Engineer: The target is a head decoration protein from an unclassified Rhodococcus, possibly just one domain of it, and the binder is a nanobody.

Target sequence: MDLNVKREDFGQDDRSWLATAHGTETARPINIDVASFAGKYPDGWIKSGYPLKKIGTRYGLRVDGDTDPIEGHLYTAVKVPAGLAVVAGALYWHGAVLTAKLPQSVNAAGQATARDIRYF

Starting design: QVQLQESGGGLVQAGGSLRLSCAVSGSTSNLALMDWYRQAPGKQRELVASLDSDGTPLYADSVKGRFTITRDNAKNTVYLQMNSLKPEDTAVYYCHAQFWRSRGFFETDYYWGQGTQVTVSS

Computed backbone of the complex, before any changes:
């Protein structure tokens, strides 16, 4: 049995996709569906900025072509230890986003689904 | 230092019930998630049930309707009630917890219990 100890926080989270600090204080806790991010954390971290959709009571990666609306963007990078199916994270649901800085593009149709986010 | 202590495992006949407990020592003020995982011999560890801070449960399809996750905040303990047990439920069951290290959801810490064996005989 391995006890997970506190790990060093390496690889500074790059939140350059935030257009302003507006709305950051209203980010809220969510549970992340790890399977939806398959292949997206080769260094053990899901980068901040990924667009998120609701999957039942959890949130997962939204890709262009999904009919589900963008609920927001992942606010902070999230460590994903081996073997976890769910990890805690934060949802940036209101504010402004620089689309060119996102770790994954969001097309115009996707941007239109995000009621409380303004894309630049 | 947060520590997790599982109890309640054992040998039970198919169709029977067990209740697992996971007691959390230390402060739980920043608790984000409490989960149960299991690992059968030769298999990958899999999520069984998860309980978020609002008390909303999530279950693996294989246990839905038979297992119930609950939390007693006064005792800092999470429970897994396992009914209608099947031989396929035989595994080591692990409690897992995720804590916010600081306010505002920026960093998390992860803790595992040592596991408790559940064996369901046919």
């Amino acid at each position: 049995m391995d006890l997970n100890v506190k790990r060093e926080d390496f690889g500074q989270d790059d939140r350059s996709w935030l257009a302003t600090a507006h709305g950051t204080e209203t980010a809220r806790p969510i549970n992340i569906d790890v399977a939806s991010f398959a292949g997206k954390y080769p260094d053990g971290w899901i980068k901040s900025g990924y667009p998120l959709k609701k999957i039942g009571t959890r949130y997962g990666l939204r890709v262009d072509g999904d009919t589900d609306p963008i609920e927001g963007h992942l606010y902070t990078a999230v460590k994903v230890p081996a073997g976890l199916a769910v990890v805690a994270g934060a949802l940036y649901w209101h504010g402004a986003v620089l689309t060119a800085k996102l770790p994954q593009s969001v097309n115009a149709a996707g941007q239109a689904t995000a009621r409380d986010i303004r894309y630049f | 230092q947060v520590q997790l202590q599982e109890s309640g495992g054992g040998l039970v006949q198919a169709g029977g019930s067990l209740r697992l407990s996971c007691a959390v020592s230390g402060s739980t003020s920043n608790l984000a998630l409490m989960d149960w995982y299991r690992q059968a011999p030769g298999k990958q560890r899999e999520l069984v049930a998860s309980l978020d801070s609002d008390g909303t449960p999530l279950y693996a399809d294989s246990v839905k309707g038979r297992f119930t996750i609950t939390r007693d905040n006064a005792k800092n303990t999470v429970y897994l009630q396992m009914n209608s047990l099947k031989p396929e439920d035989t595994a080591v069951y692990y409690c897992h917890a995720q804590f916010w290290r600081s306010r505002g959801f920026f960093e998390t810490d992860y803790y595992w219990g040592q596991g408790t064996q559940v064996t369901v005989s046919s």

How does the design sit?

Analyst: All structures and effects on binding here are model predictions, with no experiment behind them. Numbering runs sequentially along each chain, not by an antibody scheme.

The binder lies along the target's stretch from L84 to A90. Its framework residues Y37, L47 and W112 cover target L84 and A85, L33 in CDR1 rests on target V86 to A88, and Q98 in CDR3 hydrogen-bonds to the backbone there. CDR2 meets target T57 and R58, while the rest of CDR3 reaches target P29, T76 and P81.

Engineer: Take D to E at position 52, R to P at 101, F to I at 105 and Y to F at 110. Binder D52 grazes target N31, R101 lies against K6, F105 contacts P29, A90 and T76, and Y110 contacts K79, P81 and L84. Is this likely to harm binding?

Analyst: Yes, it is predicted to be harmful. The pose shifts. E52 hydrogen-bonds to target N31 and F110 keeps the ring's packing without the bond to K79's backbone, but P101 and I105 make no lasting contact. Losing the ring at 105 may matter, though the substitutions cannot be separated.

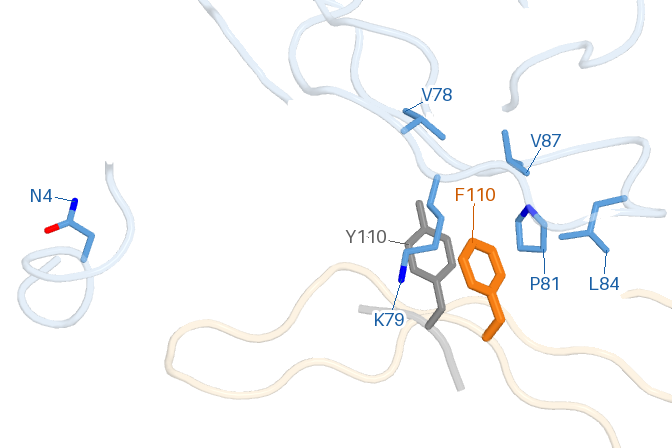
Y to F at binder position 110 near target K79, P81 and L84, with the old side chain gray, the new one orange and target residues blue. Dashes in these pictures mark polar contacts in a single prediction; the text goes by what most predictions agree on, which may be fewer bonds.

Engineer: Binder E107 sits near target D9, another negative charge. E to D at position 107: good idea or bad idea?

Analyst: Neither, really. Predicted binding holds steady. The shorter D107 has no stable target contact, so any repulsion it relieves seems minor. The starting design stays.

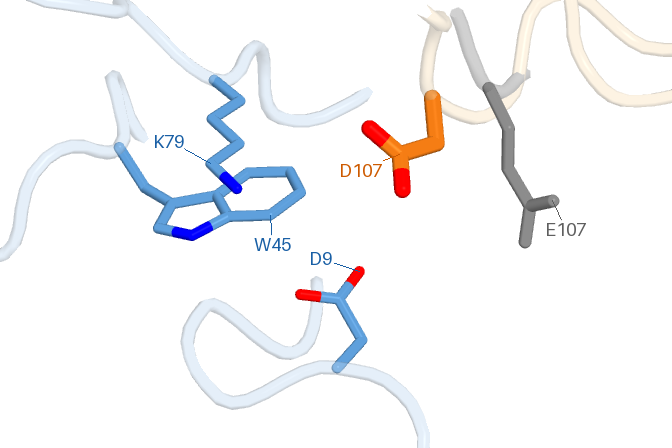
E to D at binder position 107, with target D9, W45 and K79.

Engineer: Binder H96 rests on target L84. Could H to N at position 96 cost some grip?

Analyst: No, the modelled grip stays as before, and the substitution is not kept. N96 only brushes L84, which other binder residues probably cover well enough.

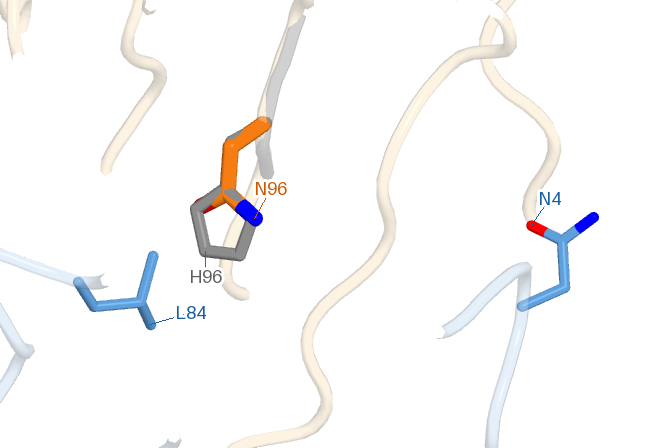
H to N at binder position 96, with target N4 and L84.

Engineer: Binder L58 leans on target R58. Is L to E at position 58 likely to be harmful?

Analyst: No, it is likely beneficial, and this becomes the best design so far. E58 forms a salt bridge with target R58 and hydrogen-bonds to target T57, including its backbone. A carboxylate presumably suits this polar, positive patch better than leucine, which offers only nonpolar contact.

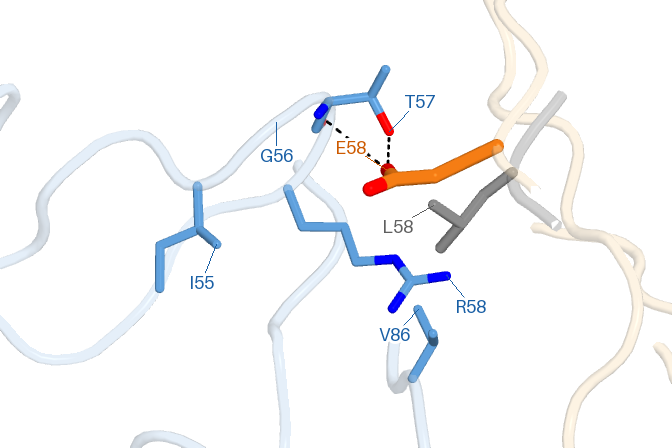
L to E at binder position 58, with target T57 and R58.

Engineer: Binder A32 just reaches target A88. A to D at position 32: good or bad for binding?

Analyst: Bad; predicted binding drops sharply. D32 merely grazes target N31 and the pose moves, costing the E58 salt bridge and Q98's bond to the backbone of target V86. A charge beside this nonpolar strand may be hard to accommodate.

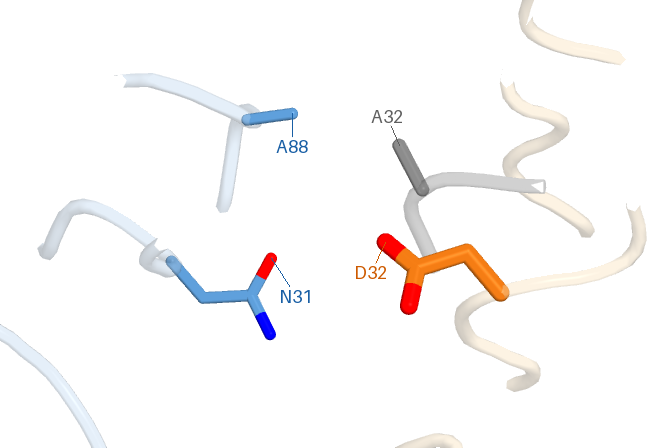
A to D at binder position 32, with target N31 and A88.

Engineer: Binder D52 lightly touches target N31 and T57. Could D to S at position 52 loosen the grip?

Analyst: No, the predicted grip is about the same. S52 still brushes N31, suggesting the charge contributes little here. D52 stays.

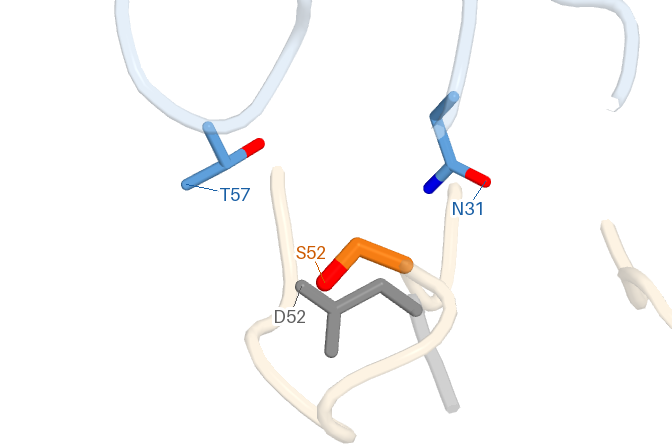
D to S at binder position 52, with target N31 and T57.

Engineer: At those same lightly touching sites, is A to V at position 32 with D to Q at 52 likely to hurt?

Analyst: Yes, it is likely harmful. V32 settles on target A88 and Q52 remains marginal, but the pose shifts, parting binder L33 from target V87 and binder T56 from target T57. Extra bulk at either site may displace existing contacts.

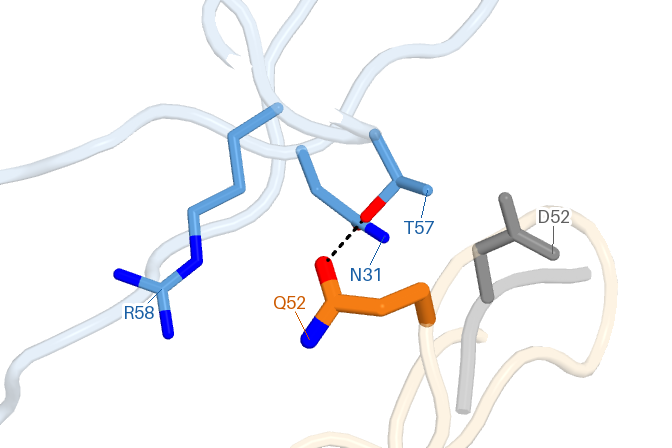
D to Q at binder position 52, with target N31, T57 and R58.

Engineer: Binder P57 skims target T57, and Y110 bonds to the backbone of target K79 while resting on P81 and L84. P to T at position 57 with Y to F at 110: good idea or bad?

Analyst: Good idea; predicted affinity rises, making this the best design so far. Binder T57 has no steady contact, F110 lies against target K79, P81 and L84, and binder D52 gains a hydrogen bond to target N31. The hydroxyl at 110 appears dispensable, and replacing proline may let CDR2 settle, but neither substitution can claim the gain alone.

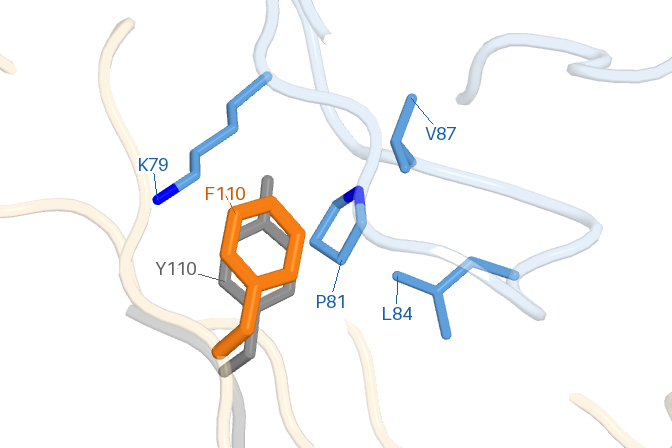
Y to F at binder position 110, with target K79, P81 and L84.

Engineer: Binder L33 sits on target V86, V87 and A88. Could L to W at position 33 cost some grip?

Analyst: Yes, the predicted grip loosens greatly, and no reliable pose emerges. Tryptophan is probably too large for this spot against the strand.

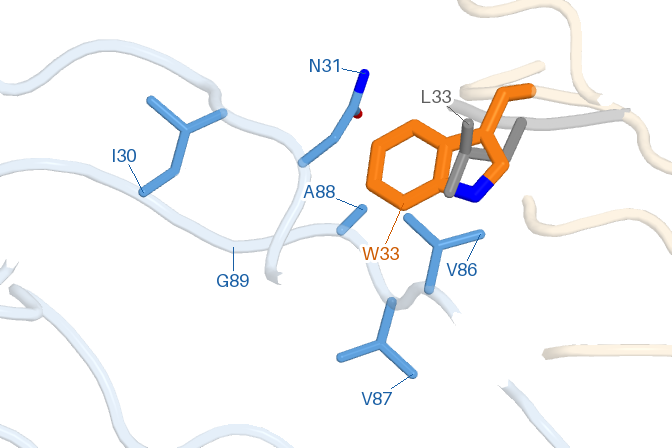
L to W at binder position 33, laid onto the earlier design's pose, with target V86, V87 and A88.

Engineer: Consider L to Q at position 33, D to S at 35, D to H at 52 and F to Y at 110. Binder L33 covers that strand, D35 grazes target V86, D52 bonds to N31, and F110 covers K79, P81 and L84. Likely harmful?

Analyst: Yes, harmful by prediction. Q33 bonds to target V86's backbone, S35 brushes L84, H52 leans on V86, and Y110 bonds to K79's backbone. But the pose shifts, and binder Y37 and L47 leave target A85. The new bonds apparently cannot repay the lost packing.

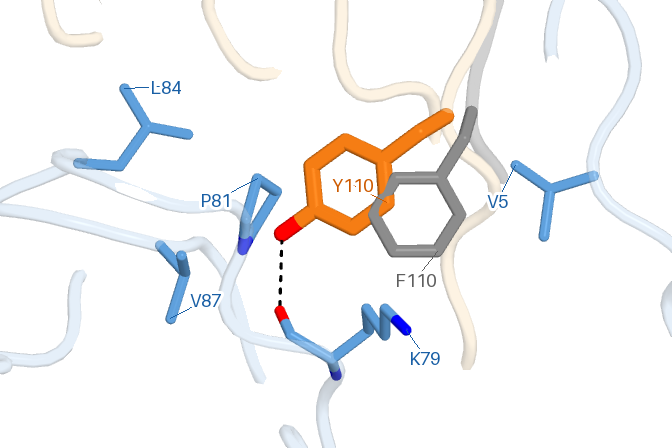
F to Y at binder position 110, with the old binder laid onto the new pose, beside target K79, P81 and L84.

Engineer: With binder L33 on target V86 to A88 and H96 on L84, is L to Y at position 33 plus H to S at 96 a good idea or a bad one?

Analyst: Bad; expected binding falls steeply, with no trustworthy pose. Given the tryptophan result, I suspect the large ring at 33, although serine may contribute.

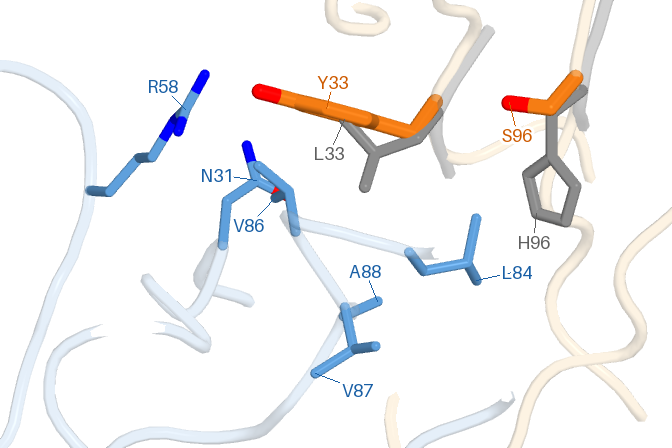
L to Y at binder position 33 and H to S at 96, with target L84, V86, V87 and A88.

Engineer: Binder F105 rests on target P29, and F106 on Y75 and T76. Could F to Y at position 105 with F to L at 106 weaken the hold?

Analyst: No, the modelled hold is much the same, so neither is adopted. Y105 stays on target P29 and its backbone bonds to T76, while L106 only skims F10, T76 and A77. A ring seems unnecessary at 106.

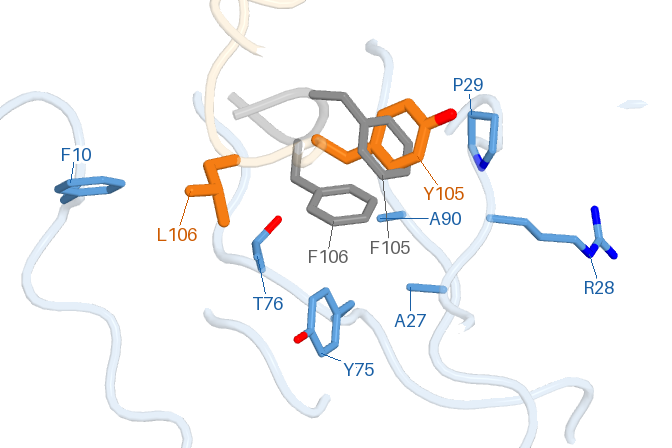
F to Y at binder position 105 and F to L at 106, with target P29, Y75 and T76.

Engineer: Binder E58 engages target T57 and R58, and F110 covers K79, P81 and L84. Is going back, E to L at position 58 and F to Y at 110, likely to do harm?

Analyst: Yes, harm is predicted. Y110 regains its bond to target K79's backbone, but L58 merely leans on target R58. Losing the salt bridge and hydrogen bond plausibly explains it, consistent with the earlier single substitution at 58.

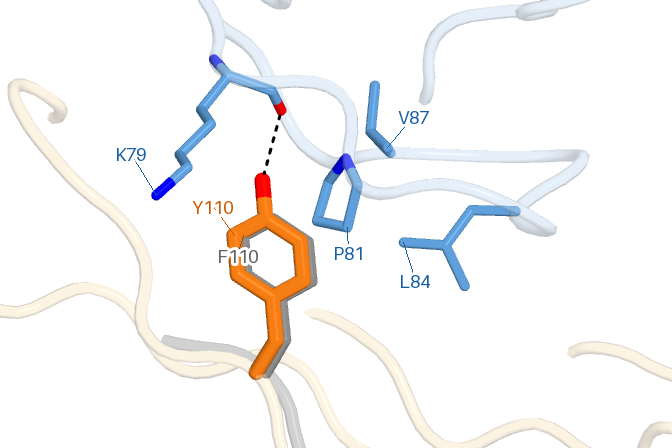
F to Y at binder position 110, with target K79, P81 and L84.

Engineer: Binder L33 is on target V86 to A88, and F106 on Y75 and T76. L to M at position 33 with F to Y at 106: good or bad?

Analyst: Neither; computed binding holds level, and the best design so far stands. M33 contacts target N31, V86 and A88, while Y106 grazes T76 and A77. Flexible, nonpolar methionine seems a fair stand-in for leucine.

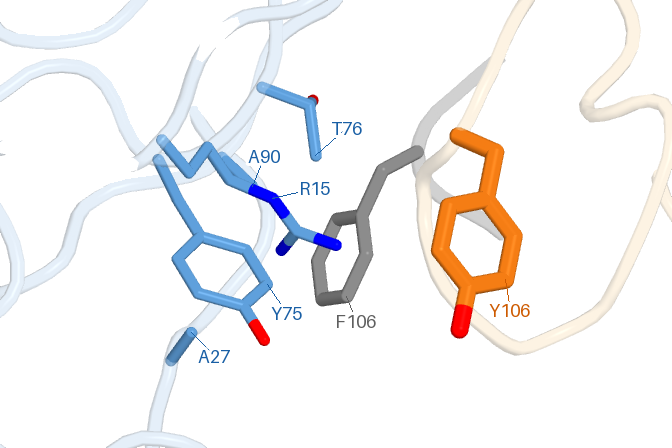
F to Y at binder position 106, with target Y75 and T76.

Engineer: Could L to G at position 33, on that same strand, with D to I at 35, which grazes target V86, cost some grip?

Analyst: Yes, the predicted loss is large. Neither new residue holds a contact, the pose moves, and binder Y37 and L47 lose target A85. Glycine probably leaves a gap where leucine sat, though isoleucine may share the blame.

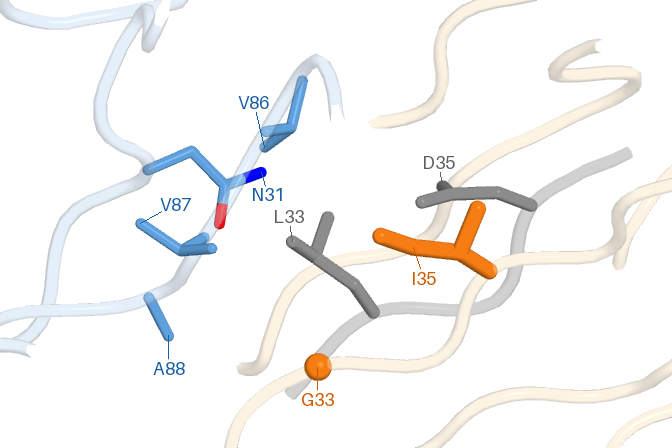
L to G at binder position 33 and D to I at 35, with target V86, V87 and A88.

Engineer: Take E to D at position 58, F to R at 99, F to Q at 106 and T to I at 108. Binder E58 engages target T57 and R58, F99 has no steady contact, F106 rests on Y75 and T76, and T108 skims A88. Likely harmful?

Analyst: No, likely beneficial, and it becomes the best design so far. D58 keeps the salt bridge and hydrogen bond, R99 stays out of contact, and Q106 brushes target T76 and A77. I108 packs against target A88, and F105 gains A27. That added nonpolar contact may help, but no substitution is isolated.

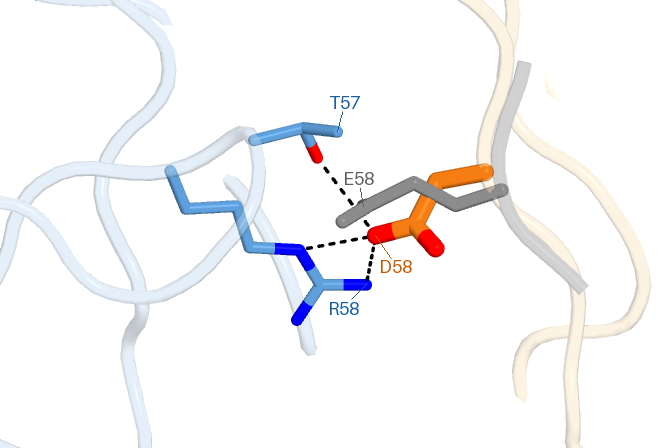
E to D at binder position 58, with target T57 and R58.

Engineer: Binder D35 and S50 graze target V86, W100 covers A88 and G89, and F110 covers K79, P81 and L84. D to H at position 35, S to N at 50, W to F at 100 and F to Y at 110: good idea or bad?

Analyst: Bad; predicted binding drops a long way. H35 contacts target V86 and bonds to N31, N50 skims N31, T57 and R58, F100 adds P29, and Y110 keeps P81 and L84. Meanwhile binder L33 loses V86 and D52 loses N31. H35 may displace them, but the contacts hardly explain so large a fall.

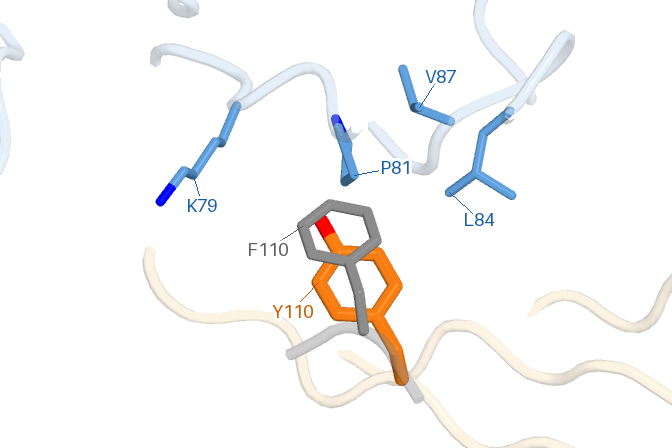
F to Y at binder position 110, with target K79, P81 and L84.

Engineer: Binder S50 brushes target V86, and D58 pairs with target T57 and R58. Could S to T at position 50 with D to R at 58 cost some grip?

Analyst: Yes, the modelled grip loosens severely. T50 hydrogen-bonds to target R58, but the binder's new arginine puts a positive charge against that same residue. Repulsion replacing the salt bridge is the likeliest cause.

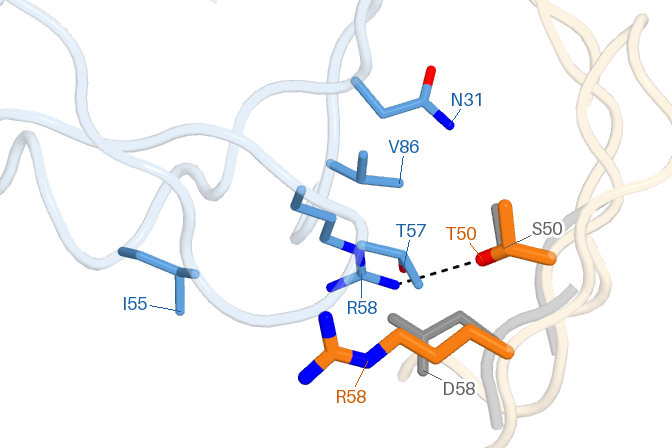
D to R at binder position 58 and S to T at 50, with target T57, R58 and V86.

Engineer: Which design comes out best overall?

Analyst: The one carrying T57, D58, R99, Q106, I108 and F110. It is predicted to bind far better than the start, with a confidently modelled interface.

Final design: QVQLQESGGGLVQAGGSLRLSCAVSGSTSNLALMDWYRQAPGKQRELVASLDSDGTTDYADSVKGRFTITRDNAKNTVYLQMNSLKPEDTAVYYCHAQRWRSRGFQEIDFYWGQGTQVTVSS

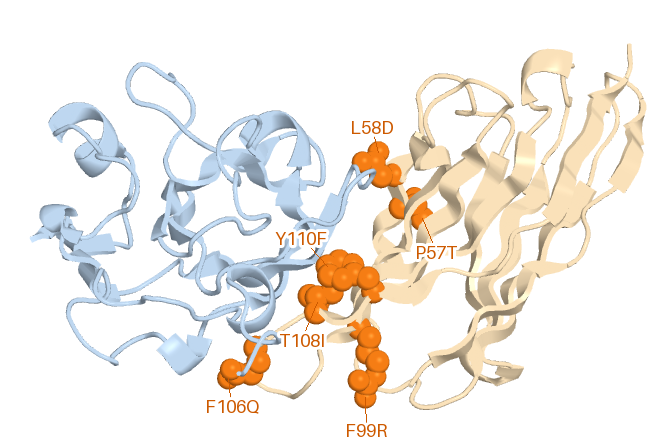
The whole final complex, with the target pale blue, the binder pale orange and side chains that differ from the start as orange spheres.

Engineer: So what does this target want from a binder?

Analyst: The predictions favor a medium-sized nonpolar side chain at binder position 33, leucine or methionine, against target V86 to A88, and an acid at 58 to pair with target R58 and hydrogen-bond to T57.

Around those, the best model has binder Y37, L47 and W112 covering target L84 and A85, Q98 bonding to the strand's backbone, and W100 and I108 on A88. It keeps aromatic rings at 105, against target P29, and at 110, against P81 and L84. Position 106 appears tolerant, and 52, 96 and 107 each accept a smaller polar residue.

The predictions argue against large rings or glycine at 33, aspartate at 32 and a positive charge at 58. More tentatively, they discourage added bulk at 32 and 35. New hydrogen bonds seem a poor trade when they pull the binder off the target's nonpolar strand.